Biochemist: The target is bacterial ribosome-binding factor A: MASIRQEKVASLIKRDVGEIMQQNGTQYLPGKMITVTIVRMSPDLSFAKIYVSIFPTDDPKQDLEKLKSNGSEIRGLLGKRVKNQLRIVPELGFYLDDSLDYAERIDDLLND

The starting minibinder is: SKEEKKKRAEEALENLRLLLESLEARANAFENFIEYGLSPEEKKAVEEGKPAEELKELLEQYKRDKKKYEKYIEELTKKEAELEEKIEKYAQ

Here is the predicted structure of the unmutated complex.
């Protein structure tokens, strides 16, 4: 389970990267909306897993690769937003949010 | 055993809370698209009631998705409470 500190940093990163996507996302993926849905931090806070939903999309893996190509810029913008709050700006990994795919598994566990 | 059932329930609760977080973010996508995702020309067309057919279809899909996600959120919030109750019971 994630520590309280990991959760607090994840919330900060989710908010700030979410705002970056709102303000710059059309430059990264024209005609599409990028939604930051989940952020998970490594235990040492050096890495943030950024899960995104991209809509509309015919090829979400290709769109994700285009987003990743802007990763250094996104991290730079994040650093400016969080410089007074974090000692280290984490490296960012971008992933497609697949959480809806496991909704059926949750029903299975509830019916135990 | 009670310990195994509690562990499985805690895993389910963690996954359910992640799913709720994802659904809440996805449910906000319509308003975010309206605010941030439209060009000035598209925004004007929507305000005048004359959006292009492709944009109109896209906006309707966002609205349908939003309603679907809000329904899931309501249902899963009830299941969250049930699961919290189960975990408390297994801890006794």
């Amino acid at each position: 389970m994630a520590s309280i500190r990991q959760e607090k940093v994840a919330s900060l990163i989710k908010r700030d990267v979410g705002e970056i996507m709102q303000q710059n996302g059309t430059q990264y993926l024209p005609g599409k909306m990028i939604t930051v849905t989940i952020v998970r931090m490594s235990p040492d806070l050096s890495f943030a897993k950024i899960y995104v939903s991209i809509f509309p999309t015919d090829d979400p893996k290709q769109d994700l690769e285009k987003l990743k190509s802007n990763g250094s810029e996104i991290r730079g913008l994040l650093g400016k937003r969080v410089k007074n709050q974090l000692r280290i700006v984490p490296e960012l990994g971008f992933y497609l949010d697949d959480s809806l795919d496991y909704a059926e598994r949750i029903d299975d566990l509830l019916n135990d | 055993s009670k310990e195994e059932k509690k562990k499985r329930a805690e895993e389910a609760l963690e996954n359910l809370r992640l799913l709720l977080e994802s659904l809440e973010a996805r449910a906000n996508a319509f308003e975010n698209f309206i605010e941030y995702g439209l060009s000035p020309e598209e925004k004007k067309a929507v305000e005048e009631g004359k959006p292009a057919e492709e944009l109109k279809e896209l906006l309707e899909q966002y609205k349908r998705d939003k309603k679907k996600y809000e329904k899931y959120i309501e249902e899963l919030t009830k299941k969250e409470a049930e699961l919290e109750e189960k975990i408390e019971k297994y801890a006794q």

All structures and binding effects here come from computation, not measurement.

For the first step, is the prediction a gain, a loss or no change from Glu14Arg with Phe33Leu?

Structural biologist: A predicted loss, so the starting design remains the reference. Both sit in the binder's first helix. Position 14 makes no lasting contact either way, and Leu33 still meets target Met33, but binder Tyr36 and Leu58 lose their partners. The smaller leucine may seat this region differently, though either mutation could be responsible.

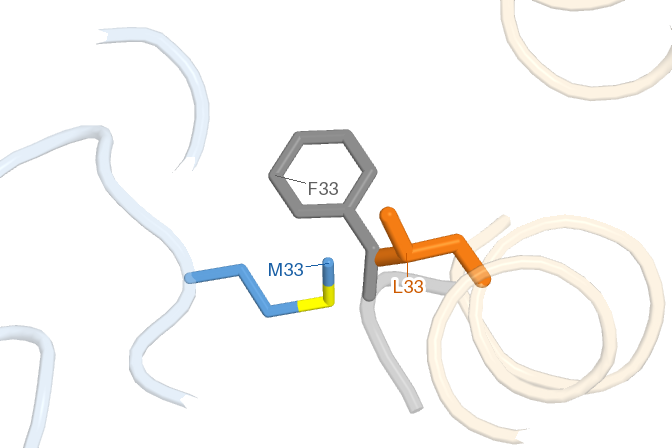
Phe33Leu beside target Met33, with the old side chain gray, the new one orange and target residues blue. Each close-up shows one of several predicted models, with close polar atoms joined by dashes; the text counts only contacts that most of the models share.

Biochemist: Compared with the reference, does Leu16Phe with Leu19Asn improve predicted binding?

Structural biologist: No, it declines sharply, and the complex cannot be modelled reliably. In the reference, Leu16 rests on target Ile106, and Leu19 on target Ser99, Leu100 and Ala103. Extra bulk or a polar amide could each disturb that largely hydrophobic patch.

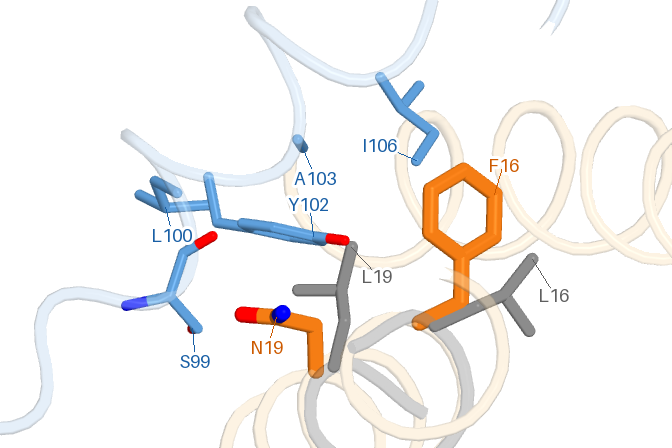
Leu16Phe and Leu19Asn with target Ser99, Leu100, Tyr102, Ala103 and Ile106.

Biochemist: Is Tyr69Lys expected to be enhancing, neutral or detrimental for affinity?

Structural biologist: Enhancing, in the prediction, and it becomes the reference. Tyr69, in the third helix, only grazes target Leu100, and lysine finds no regular partner. Elsewhere, binder Asn15 gains target Tyr102, while binder Leu23 and Arg26 leave Leu100. The binder may settle differently, but the contacts don't clearly explain the gain.

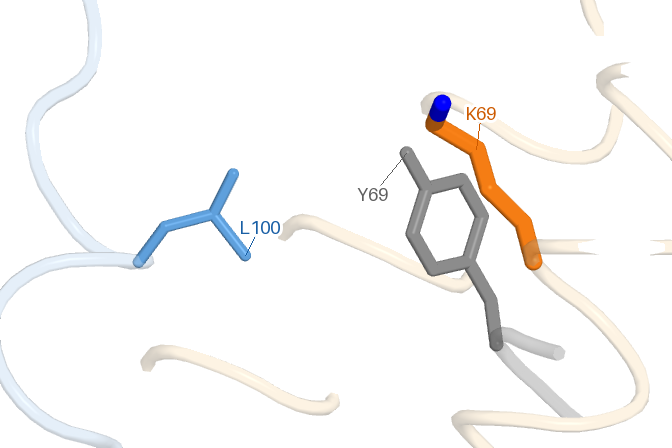
Tyr69Lys near target Leu100.

Biochemist: If we make Phe33Tyr and Leu83Glu, do we lose predicted affinity?

Structural biologist: Yes, it falls steeply, with no trustworthy binding arrangement. Phe33 normally lies against target Gly31 and Met33, and Leu83, in the third helix, against target Leu110. Both mutations bring polar groups to nonpolar contacts, a plausible cost that I can't divide between them.

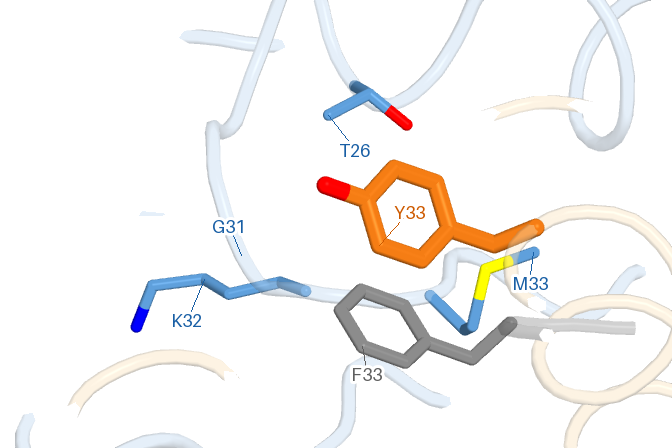
Phe33Tyr, laid onto the earlier design's pose, with target Thr26, Gly31, Lys32 and Met33.

Biochemist: Suppose I'm considering ordering Ala29Val with Leu58Tyr. Should it bind better or worse than the reference?

Structural biologist: Worse; modelled binding drops. Ala29 only brushes target Met33 and Thr35, whereas valine reaches target Phe55. In the third helix, Tyr58 keeps leucine's contact with target Pro56 and also meets Phe55. However, binder Leu19, Ser22 and Phe33 each give up a contact, so the added bulk may shift the binder.

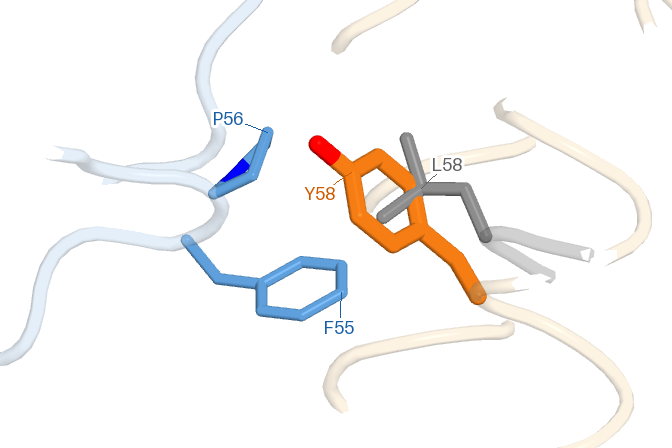
Leu58Tyr with target Phe55 and Pro56, the old binder laid onto the new pose.

Biochemist: Gain, loss or no change from Asn32Leu with Tyr36Phe?

Structural biologist: A computed loss. Leu32 touches target Gln22 as asparagine does. Phe36 keeps target Gln23 but trades Gln22 for Glu19. These partners are polar, so stripping an amide and a hydroxyl from this stretch of the first helix may suit them poorly.

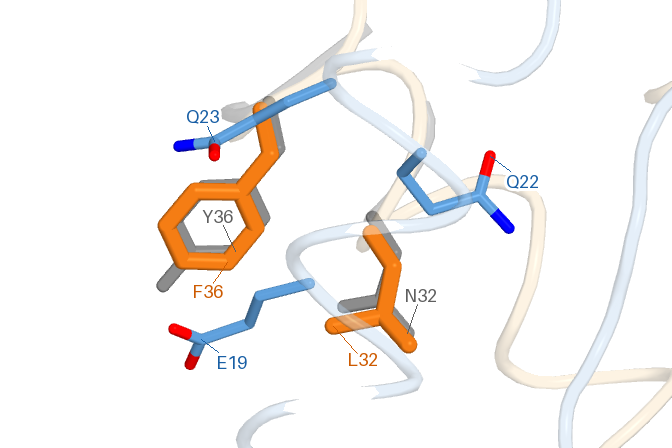
Asn32Leu and Tyr36Phe with target Glu19, Gln22 and Gln23, the old binder laid onto the new pose.

Biochemist: Does Phe33Leu by itself improve on the reference?

Structural biologist: No, predicted binding declines. Leucine keeps target Met33 but no longer reaches Gly31, and binder Gln61 loses target Pro56. With this mutation isolated, I infer that the broad phenylalanine ring covers the target's loop better.

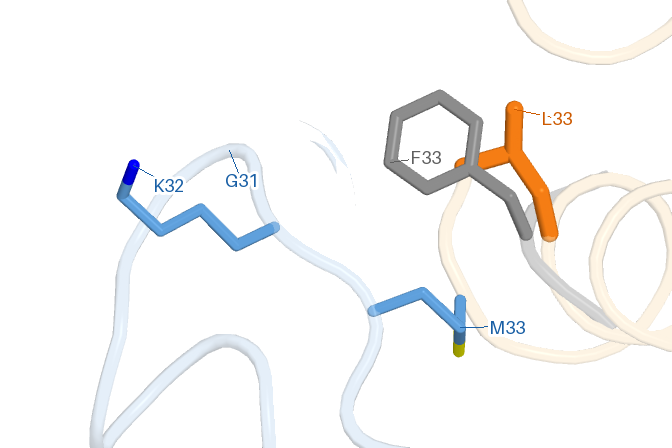
Phe33Leu with target Gly31, Lys32 and Met33.

Biochemist: How would you classify Asn15Leu with Arg26Gln: enhancing, neutral or detrimental?

Structural biologist: Enhancing, as modelled, and both carry forward. Asn15 touches only target Tyr102, while leucine also reaches Arg105 and Ile106, offering nonpolar surface to that helix. Gln26 gives up arginine's salt bridge to target Asp97, but keeps the hydrogen bond to Ser53 and meets Thr37. Binder Arg8 gains backbone hydrogen bonds to target Asp108 and Leu109, and binder Glu11 pairs with Arg105. The credit belongs to the two mutations together.

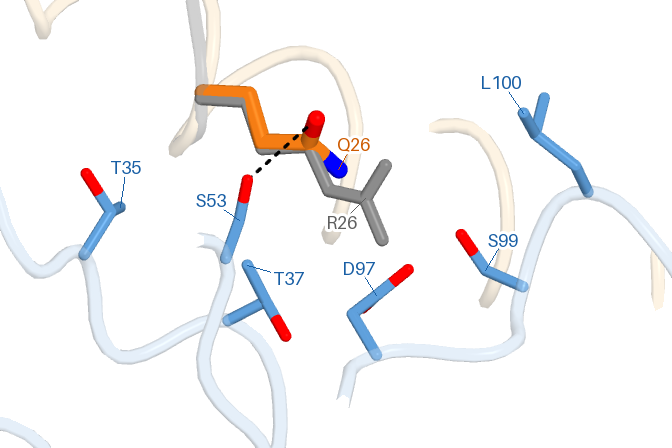
Arg26Gln with target Thr35, Thr37, Ser53, Asp97, Ser99 and Leu100.

Biochemist: Do we lose affinity with Glu21Met and Tyr62Phe?

Structural biologist: No, we're predicted to gain it, and this becomes the reference. Met21 surrenders glutamate's salt bridge to target Lys14 and only skims Lys14 and Thr37. Phe62, in the third helix, loses tyrosine's hydrogen bonds to the backbone of target Met33 and Phe55, yet still nestles against both and Pro56. Binder Phe33 adds target Lys32. Perhaps those polar bonds barely repay the cost of shedding water, but the contacts leave the cause uncertain.

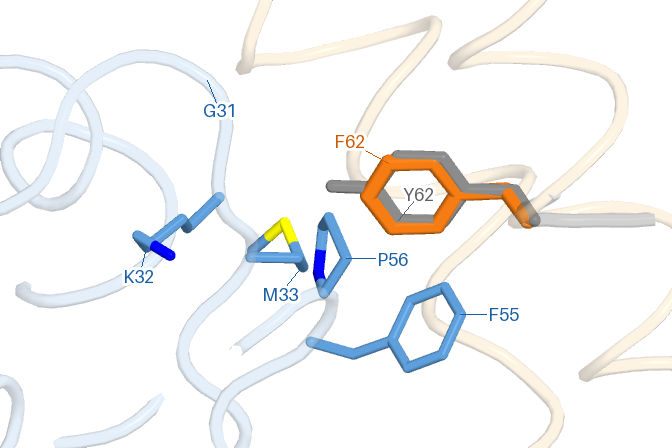
Tyr62Phe with target Gly31, Lys32, Met33, Phe55 and Pro56.

Biochemist: Would a Leu15Val, Asp65Asn variant bind better or worse?

Structural biologist: Worse, by the prediction. Val15 keeps target Tyr102, Arg105 and Ile106, and Asn65, in the third helix, stays on target Phe55. Binder Leu19 slips off target Leu100. Shorter valine may fill its site less well, though removing the charge at 65 could also matter.

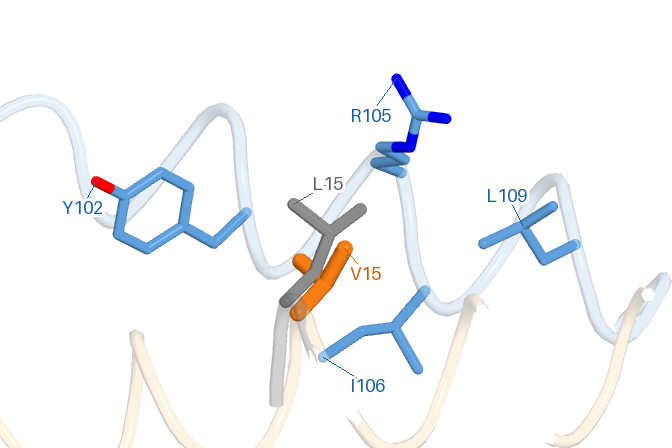
Leu15Val with target Tyr102, Arg105, Ile106 and Leu109.

Biochemist: Is it a gain, a loss or no change for Arg8Tyr with Gln26Leu?

Structural biologist: A large predicted loss. Tyr8 still touches target Leu109, but lacks arginine's salt bridge to Asp112 and its backbone hydrogen bonds to Asp108 and Leu109. Leu26 lies on target Thr35 and Thr37 and cannot hydrogen-bond to Ser53. Both mutations remove polar anchors, which new contacts elsewhere apparently don't replace.

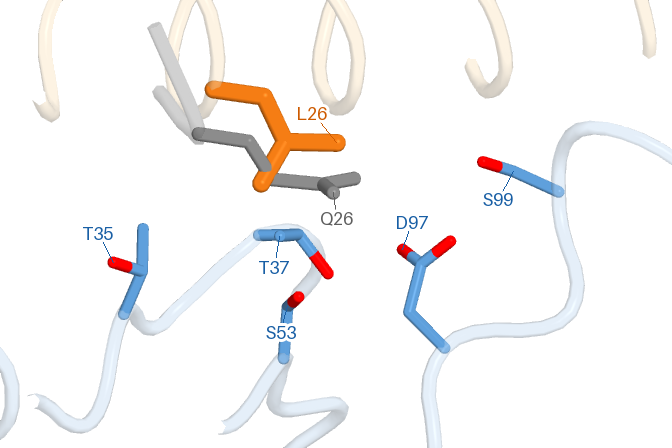
Gln26Leu with target Thr35, Thr37, Ser53, Asp97 and Ser99.

Biochemist: Has binding improved over the reference in the Glu11Arg version?

Structural biologist: No, computed binding is on a par, and the reference stays. Arginine replaces a salt bridge to target Arg105 with a nearby like charge, while still leaning on target Leu109. That bridge seems to contribute little, perhaps because flexible, charged side chains can turn toward water.

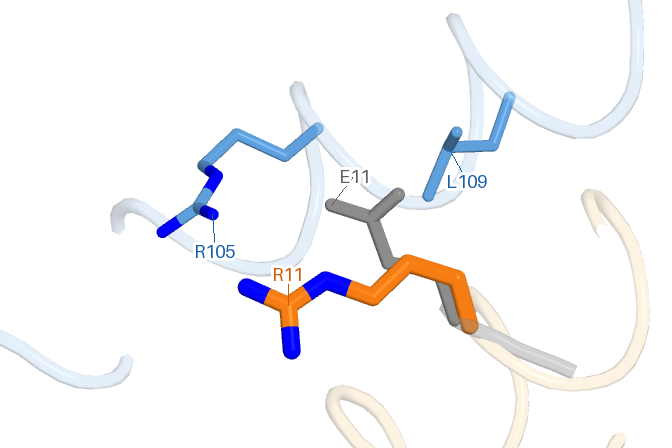
Glu11Arg with target Arg105 and Leu109.

Biochemist: Is Leu18Phe with Met21Lys enhancing, neutral or detrimental?

Structural biologist: Detrimental to predicted affinity. Phe18 meets target Tyr102 just as leucine does, Lys21 puts a positive charge near target Lys14, and binder Ser22 loses target Thr37. Repulsion is plausible, but a like charge is tolerated at position 11, and the larger ring may be at fault.

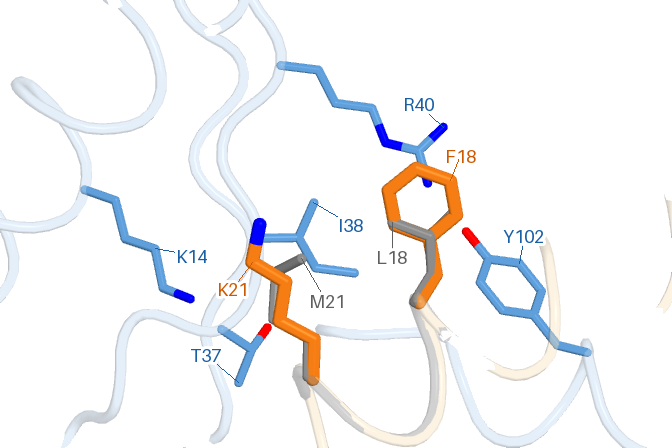
Leu18Phe and Met21Lys with target Lys14, Thr37, Ile38, Arg40 and Tyr102.

Biochemist: If we make Leu15Ile and Tyr36Phe, does affinity suffer?

Structural biologist: Yes, modelled affinity falls. Ile15 keeps leucine's partners and Phe36 stays on target Gln22, while binder Leu19 loses target Ala103. Isoleucine, like valine, branches close to the backbone and may fit this helical position less well. Tyr36Phe also appears in an earlier losing pair, so neither mutation is cleared.

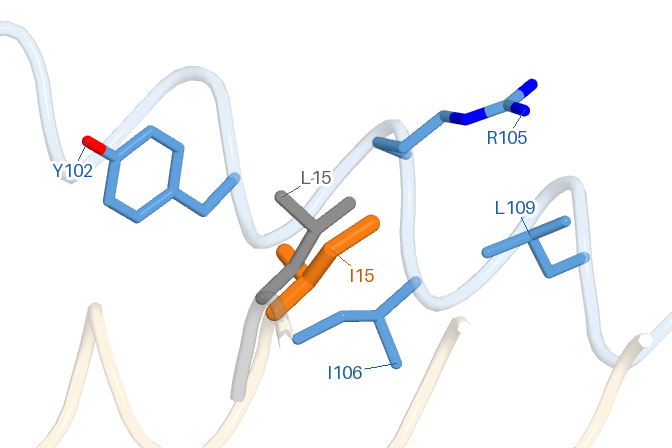
Leu15Ile with target Tyr102, Arg105, Ile106 and Leu109.

Biochemist: If I order Ala29Ser with Tyr36Ser, should I expect better or worse binding?

Structural biologist: Worse; predicted binding drops. Ser29 keeps target Met33 and adds a hydrogen bond to Thr35, and Ser36 forms one to target Gln22, where tyrosine simply rests. But binder Asn32 loses Met33, and binder Phe33 loses target Gly31 and Lys32. The new bonds seem not to compensate for looser packing.

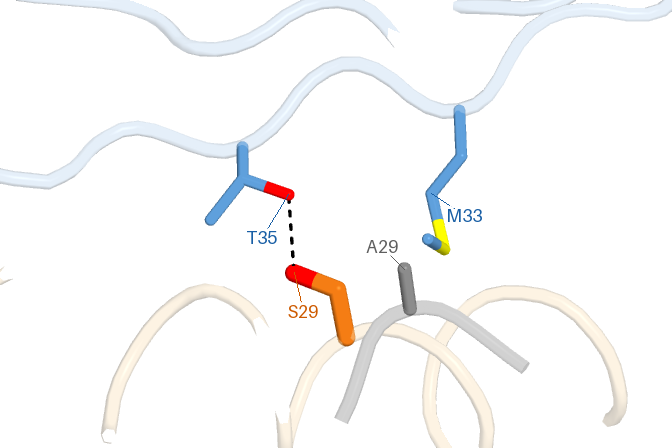
Ala29Ser with target Met33 and Thr35.

Biochemist: Gain, loss or no change from Ala12Ile with Leu15Glu?

Structural biologist: A loss in the model. Ala12 touches target Leu109 and Leu110, but isoleucine keeps only Leu109. Glu15 holds none of leucine's partners, not even the oppositely charged target Arg105. Binder Arg8's backbone hydrogen bonds and Glu11's salt bridge go too. Crowding at 12 or charge at 15 could be loosening this end.

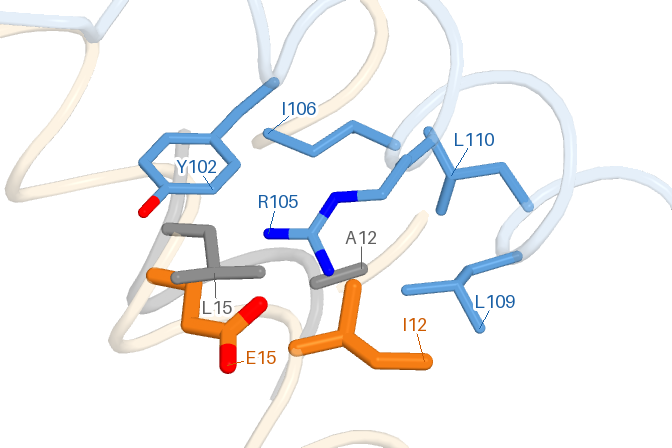
Ala12Ile and Leu15Glu with target Tyr102, Arg105, Ile106, Leu109 and Leu110.

Biochemist: Does Leu58Asp with Gln61Leu improve binding over the reference?

Structural biologist: No, predicted binding declines greatly. Leu58 sits against target Gly31 and Pro56, and aspartate lets go of both. Leu61 meets target Phe55 as glutamine does, while binder Phe33 loses target Gly31 and Lys32. A charge beside these nonpolar loop residues is the likelier culprit, though it isn't tested alone.

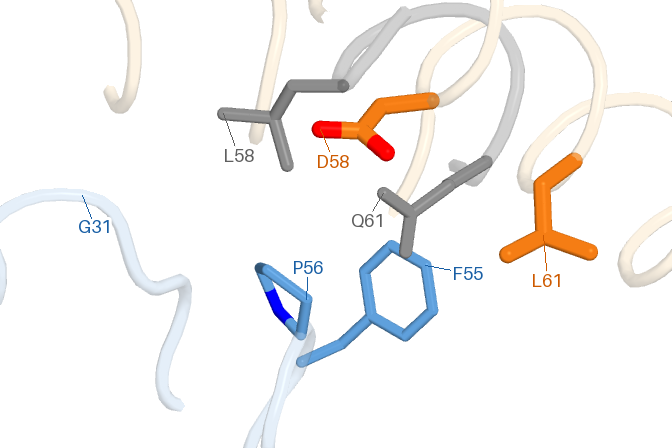
Leu58Asp and Gln61Leu with target Gly31, Phe55 and Pro56.

Biochemist: Which design is best overall?

Structural biologist: The one carrying Asn15Leu, Glu21Met, Arg26Gln, Tyr62Phe and Tyr69Lys. It is predicted to bind far better than the start, with a confidently modelled interface: SKEEKKKRAEEALELLRLLLMSLEAQANAFENFIEYGLSPEEKKAVEEGKPAEELKELLEQFKRDKKKKEKYIEELTKKEAELEEKIEKYAQ

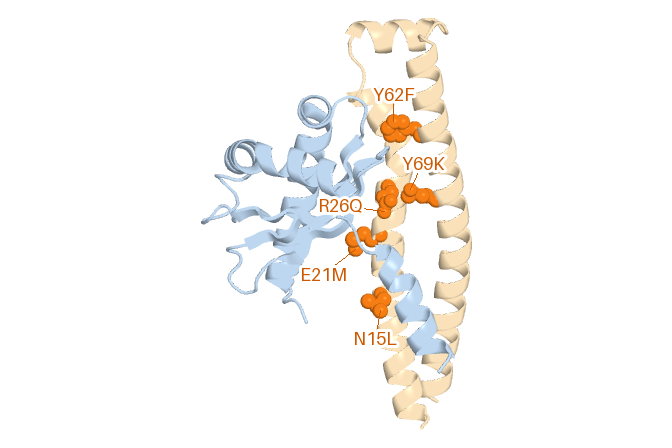
The final complex, target pale blue and binder pale orange, with side chains that differ from the start as orange spheres.

Biochemist: What does this target want from a binder?

Structural biologist: The predictions favor two hydrophobic patches supported by polar anchors. Against the target helix spanning Ser99 to Leu110, they favor a small Ala12 and leucines at binder positions 15, 16, 18, 19 and 83. Around target Gly31, Met33, Phe55 and Pro56, they favor binder Ala29, Phe33, Leu58 and Phe62, with Tyr36 beside target Gln22. The anchors are binder Arg8, holding the target's C-terminal end, Ser22, bonding to target Asp97 and Ser99, and Gln26, bonding to target Ser53. Lysine is preferred to tyrosine at 69, while charge at 11 seems to matter little.

They discourage shrinking Phe33, putting valine or isoleucine at 15, enlarging 12 or 29, removing the anchors at 8 and 26, and bringing polar or charged groups to 15, 19, 58 or 83. Most of these preferences come from paired mutations, so individual assignments remain tentative.